# Designing a minibinder against a Paenibacillus DUF3024 protein

The target was a DUF3024 domain-containing protein from Paenibacillus.

Target sequence: MDDFTKKRIQKIMDNYTQNAVPEHVKSQMKVNYKIRGNHVTLIEERQAFRSEQWVEMPVAQFRLDEKAWKIYWQDSKGRWHFIDDIEPNEDFETQLKIVDEGHNGMFWG

Starting binder: DAIVEELFEEFVAEMKAKGTTDYNQDMIFDFARRKLAEKGLLGEYSEDELDNLVFKLEERLNEYYDALQ

Co-folded model of the target and the binder:
Amino acid sequence: MDDFTKKRIQKIMDNYTQNAVPEHVKSQMKVNYKIRGNHVTLIEERQAFRSEQWVEMPVAQFRLDEKAWKIYWQDSKGRWHFIDDIEPNEDFETQLKIVDEGHNGMFWG
Amino acid sequence: DAIVEELFEEFVAEMKAKGTTDYNQDMIFDFARRKLAEKGLLGEYSEDELDNLVFKLEERLNEYYDALQ
């Protein structure tokens, strides 16, 4: 993706991940993201039992395809699938809101 | 197209040699980057082109392993 788009996504995701988890939960749970090429992966991190290490659990992946963002979900085998009842949309914040709201419980455990 | 099929066949062969059917997207990215480098082709791919290649390879692998059930 171009640098302007990448910087906009970084700003949106920085703000989202900073505010996604209530203060009293932050010691046990974080929300982070990774940008690579044309995709953004939303990641939940939980502190592993009896460990100071954090375990990453992907929640959703946003893929930019011909100026529109598609939303993918990850199955129990770690494989990504397109969600065909969610329309691709040029507005990333719209797609992020769909994932944040859970889409009938599809995201967020 | 042709490069996706070539990488697909090589990925499946490595999976069989390891005796596993477990893979994730990071493994596909690392595999594609490694194989393209071995073939002298990695420098011909932008970051976006590599992403699109990996997404096509991922779809091909998902199709194959789903059919084995």

All structures and binding outcomes described here were predicted by computer, and none was measured.

1. Y23G+F55D came out far ahead of the starting design in the prediction. In a binder loop, Y23 had rested against target R79, whereas G23 hydrogen-bonded to it through the backbone. On helix 3, F55 had lain against target H39 and R63, while D55 hydrogen-bonded to the histidine and formed a salt bridge with the arginine. The neighbouring binder residues N24 and Q25 also gained backbone bonds to target K77 and G78. An acid plausibly suited this basic patch, but neither substitution was tested alone. Both were carried forward as the running best.

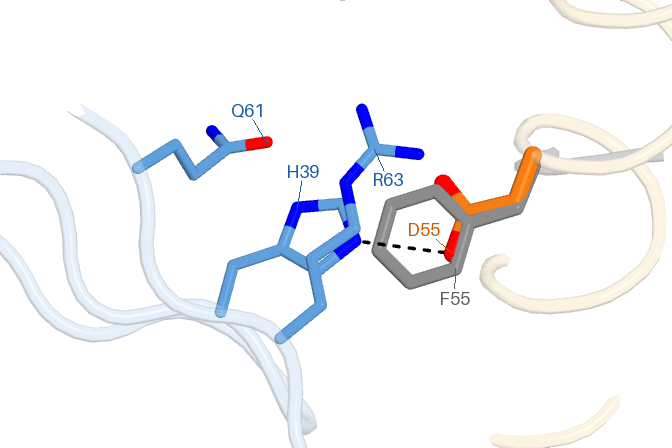
F55D beside target H39, Q61 and R63, with the old side chain gray, the new one orange and target residues blue. In every panel, a dashed line is a polar contact in that particular model; the description keeps to bonds found in a majority of the models.

2. D55S+E58Q fell far behind the running best in the prediction. Both helix 3 acids had formed salt bridges with target R63, and E58 had also touched target R79 and W80. The variant could not be placed reliably, perhaps because neutral side chains no longer balanced the arginine's charge.

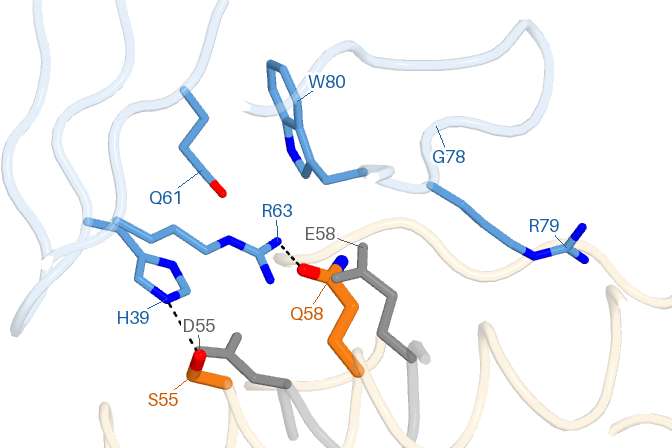
D55S+E58Q with target H39, R63, R79 and W80.

3. With T21V, the prediction put the binder far behind. Threonine and valine alike only grazed target K77 and R79 from the loop. Binder N62 lost a hydrogen bond to target H81, but the contacts did not clearly explain so large a drop.

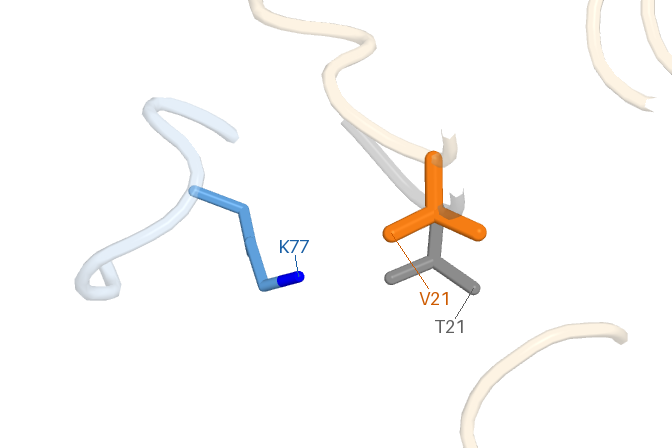
T21V near target K77.

4. N62D came out far behind in the prediction. On helix 3, N62 had hydrogen-bonded to target R79, H81 and the backbone of W80. With aspartate, no dependable binding arrangement emerged. Asparagine can donate hydrogen bonds and a charged aspartate cannot, which may have mattered here.

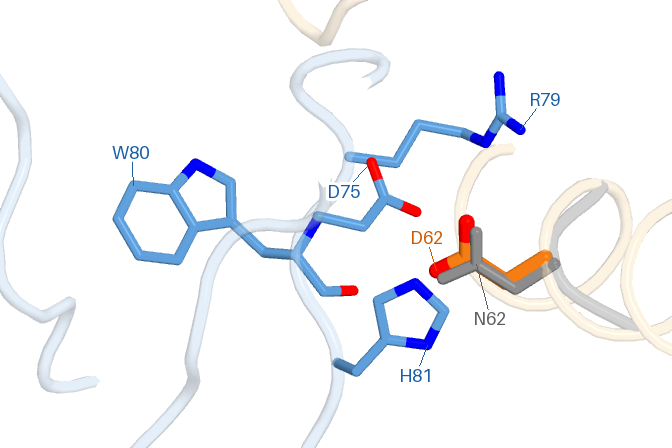
N62D laid onto the earlier design's pose, with target D75, R79, W80 and H81.

5. The prediction for G23E landed far behind the running best. Glycine's backbone had bonded to target R79, but the variant's position on the target was too uncertain to interpret. A nearby arginine was evidently not enough to make an acid welcome.

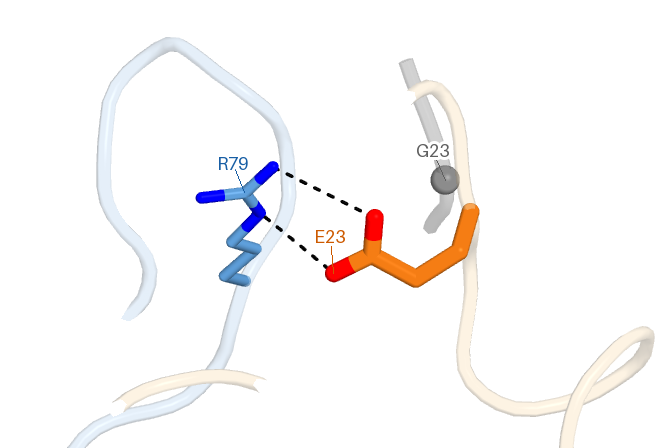
G23E beside target R79.

6. D51V came out ahead in the prediction. On helix 3, D51 had formed a salt bridge with target R36, whereas valine nestled against target R36 and H39. Binder D26 took over the salt bridge, binder F29 settled against the same arginine, and binder Q25 bonded to target Q61, although the bond from binder N62 to target H81 disappeared. Valine probably supplied useful nonpolar contact while another acid met the charge. It joined the running best.

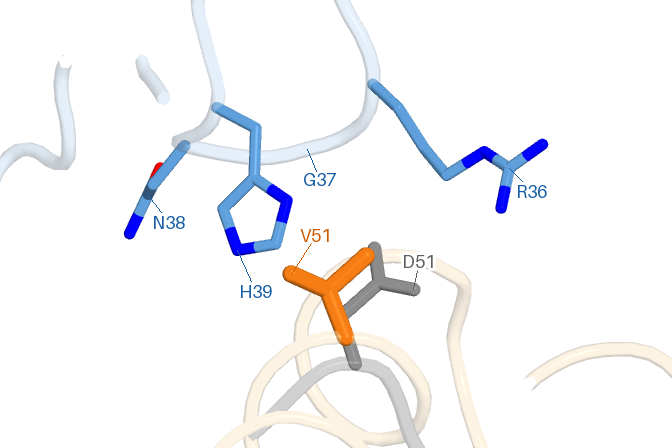
D51V with target R36, G37, N38 and H39.

7. D22Q finished behind the new running best in the prediction. The loop aspartate had formed a salt bridge with target K77, while glutamine only brushed target K77 and R79. Losing the charge pair may have contributed.

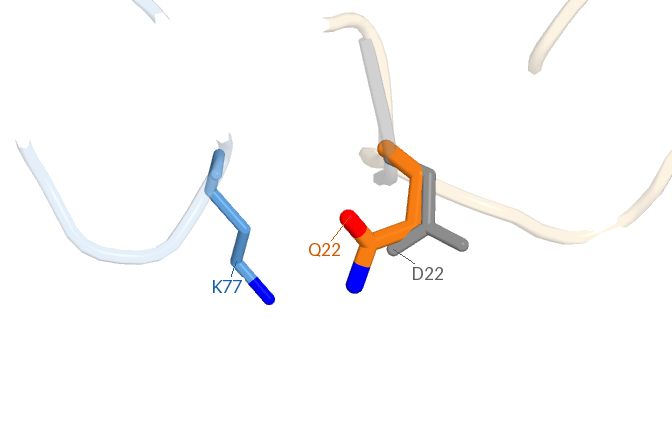
D22Q beside target K77.

8. G23Q came out behind in the prediction. In place of glycine's backbone bond to target R79, glutamine leaned on that arginine and made a backbone bond with target K77. Binder N24 and Q25 lost contacts with target G78, and binder I28 left target R79, suggesting a less favorable seating of the loop.

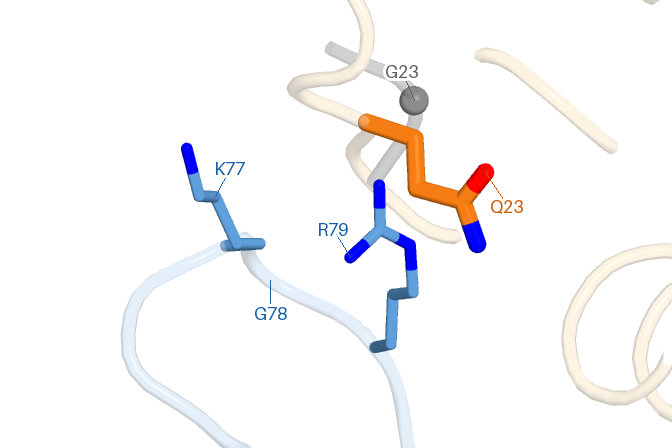
G23Q with target K77, G78 and R79.

9. E58A left the binder far behind in the prediction. Glutamate had paired with target R63, lain against R79 and W80, and bonded to the W80 backbone. Alanine kept no lasting contact, and binder Q25, D26 and I28 lost interactions too. The long acidic side chain appeared to anchor much of the interface.

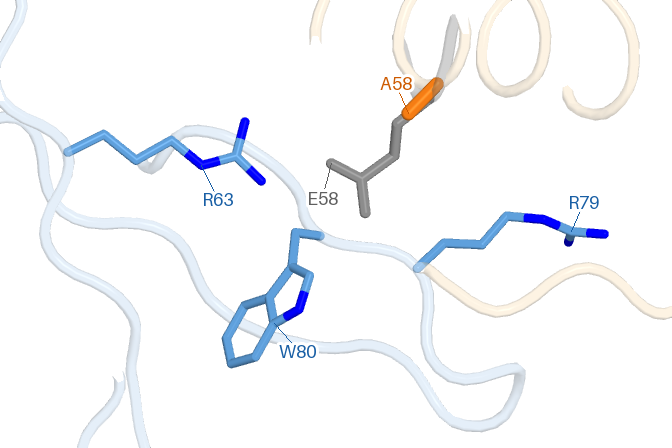
E58A with target R63, R79 and W80.

10. D48E came out about level in the prediction and was not kept. Either acid on helix 3 hydrogen-bonded to the backbone of target M1, so the extra length seemed to matter little.

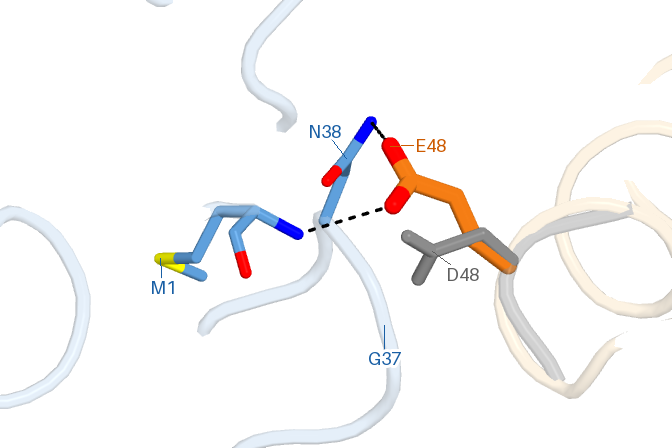
D48E with target M1, G37 and N38.

11. For D22Q+D66E, the prediction was roughly a tie, leaving the running best unchanged. Position 22 again lost its salt bridge to target K77, and position 66 on helix 3 lost a faint contact with target H81. Binder T21 gained a hydrogen bond to target K77, possibly offsetting the cost seen with D22Q alone.

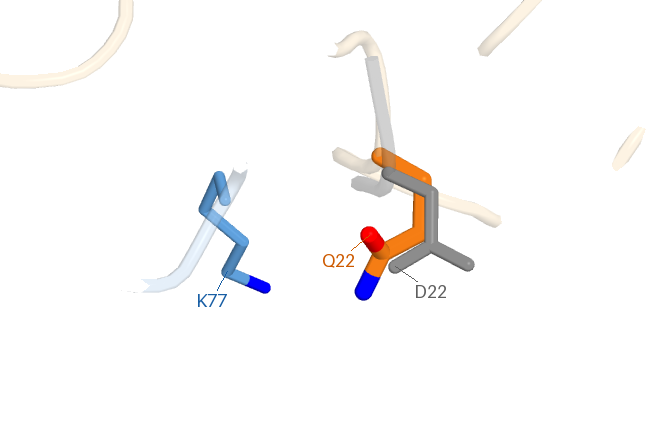
D22Q near target K77.

12. N24R ran about even in the prediction and was not adopted. Asparagine had made a backbone bond to target K77 and rested on G78, while arginine scarcely reached either. Neighbouring contacts were lost as well, but the backbones of binder T21 and G23 found new bonds to target R79 and K77, respectively. The loop seemed able to grip in more than one way.

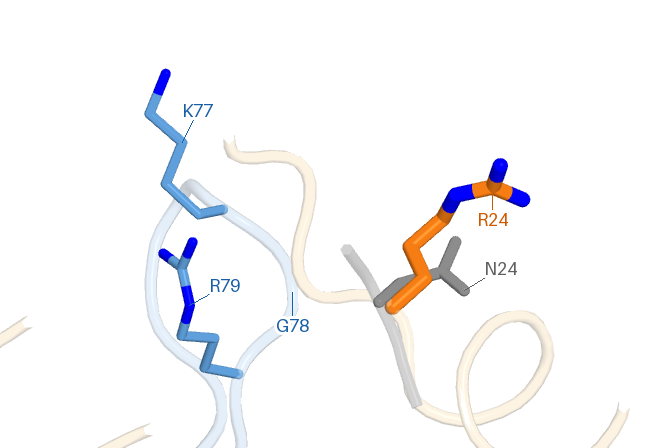
N24R with target K77, G78 and R79.

13. E47L made little difference to the prediction, and the running best stood. The helix 3 glutamate had hardly touched target R36 and G37. Leucine sat against G37, to no evident benefit.

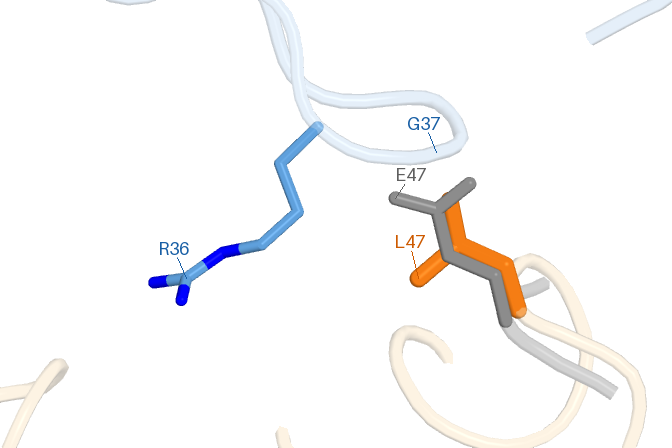
E47L beside target R36 and G37.

14. L61K fell behind in the prediction. Both side chains on helix 3 only skimmed target R79, but binder D22 switched its salt bridge from target K77 to R79, binder D66 also paired with that arginine, and binder G23 lost its bond to it. The added positive charge may have disturbed the loop indirectly.

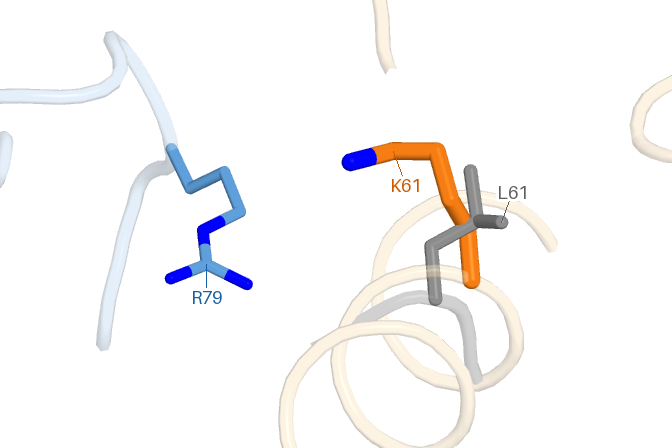
L61K near target R79.

15. The prediction placed E58Q+D66Q behind the running best. Q58 still touched target W80 but offered target R63 a hydrogen bond instead of a salt bridge, while Q66 gave up a marginal contact with target H81. Given E58A, the lost charge at position 58 was the likelier cause, though this pair could not establish that.

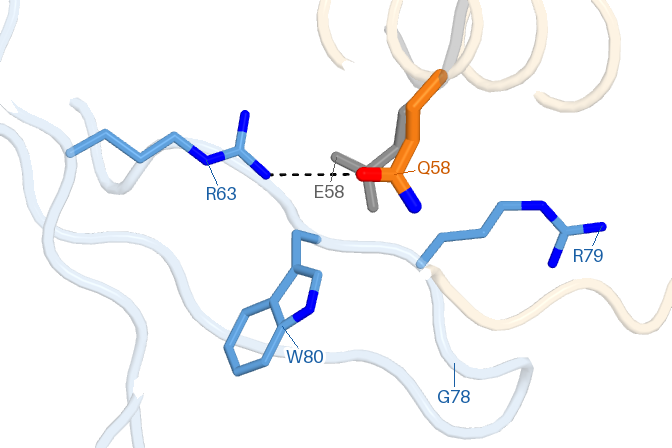
E58Q with target R63, G78, R79 and W80.

16. N62A came out behind in the prediction. Asparagine had bonded to target R79 and the W80 backbone and touched H81, whereas alanine made no consistent contact. Binder G23, Q25 and I28 also lost contacts with target G78 or R79, suggesting that the amide helped hold this region together.

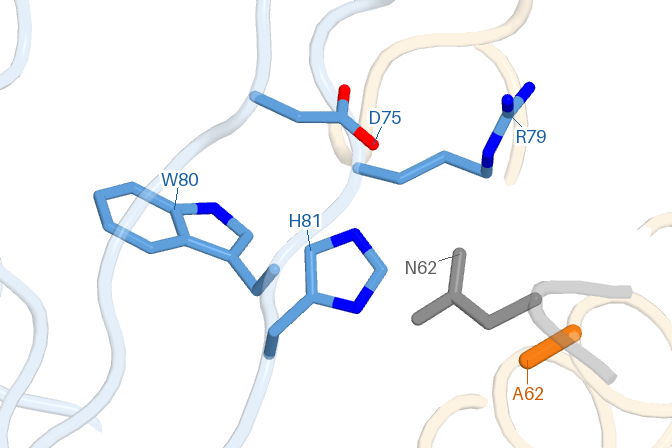
N62A with target D75, R79, W80 and H81.

17. With Y65L, the binder dropped behind in the prediction. The helix 3 tyrosine had lain against target R79, which leucine hardly reached. An aromatic ring probably offered a better surface for arginine's flat, charged end.

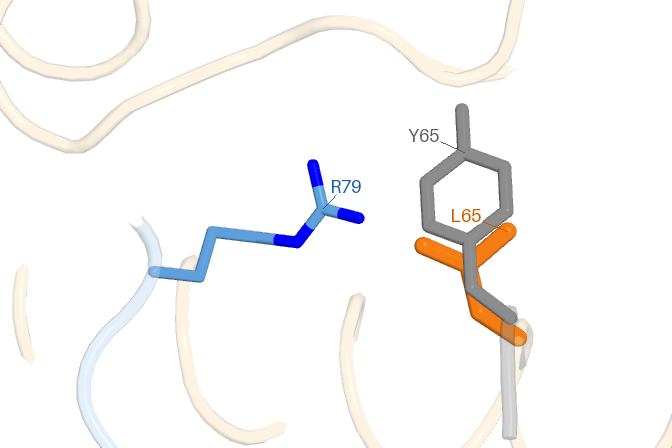
Y65L beside target R79.

18. G23Y+S46D finished about level in the prediction and was not carried forward. The restored tyrosine rested on target R79 in place of glycine's backbone bond, while loop position 46 had no stable contact in either form. Unless S46D masked a cost, glycine was dispensable here, hinting that F55D drove the first variant's gain.

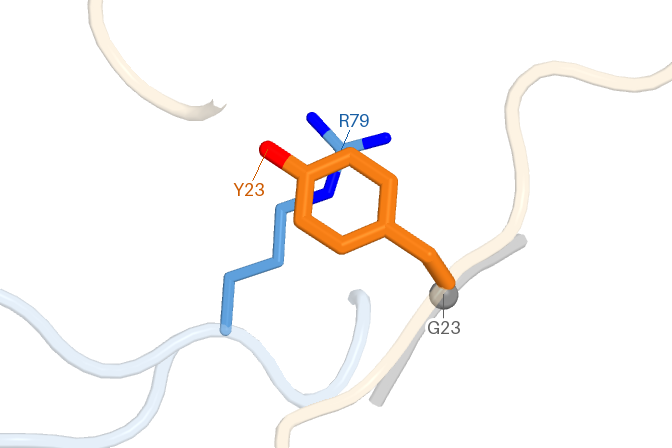
G23Y beside target R79.

19. E58Y+N62F came out far behind in the prediction. The polar links from these positions to target R63, R79 and W80 vanished. Instead, Y58 bonded to the backbone of target G78, and F62 lay against target K77, G78 and R79. The binder shifted on the target, plausibly because bulky rings could not reproduce the original bonds.

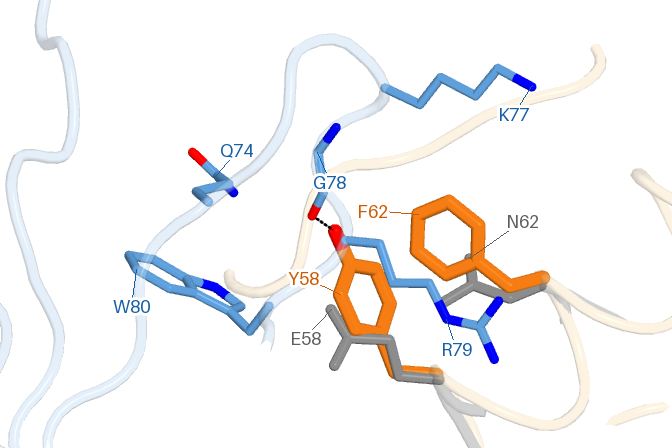
E58Y+N62F with target Q74, K77, G78, R79 and W80, the old binder laid onto the new pose.

The best design overall was variant 6, carrying Y23G+D51V+F55D. It came out far ahead of the start in the prediction, with a confidently modelled interface.

Final binder: DAIVEELFEEFVAEMKAKGTTDGNQDMIFDFARRKLAEKGLLGEYSEDELVNLVDKLEERLNEYYDALQ

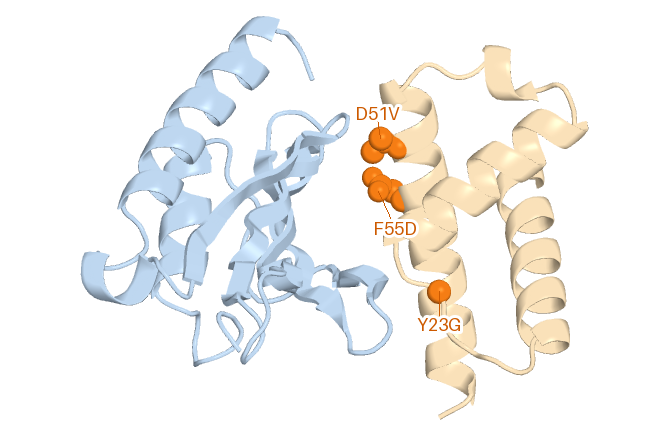
The whole final complex, with the target pale blue, the binder pale orange and the side chains that differ from the start as orange spheres.

Against this target, the predictions favored precisely placed polar groups on helix 3. Binder E58 and D55 supplied acids for target R63, with firmer evidence for E58, which was tested alone. At binder position 62, facing target R79, W80 and H81, asparagine's neutral amide beat both aspartate and alanine. Around that core, the predictions preferred aromatic Y65 against target R79 and small, nonpolar V51 against target R36 and H39, with binder D26 supplying the charge partner for R36.

Binder residues 22 to 25 followed target K77 to R79, largely through backbone bonds. This stretch tolerated some rearrangement, but the predictions favored keeping binder T21 and, less firmly, D22. Glycine and apparently tyrosine suited position 23, while glutamate and glutamine did not. The other changes to avoid, by these predictions, were lysine at binder position 61, removing the charge at 58, and replacing the polar pair at 58 and 62 with aromatic rings.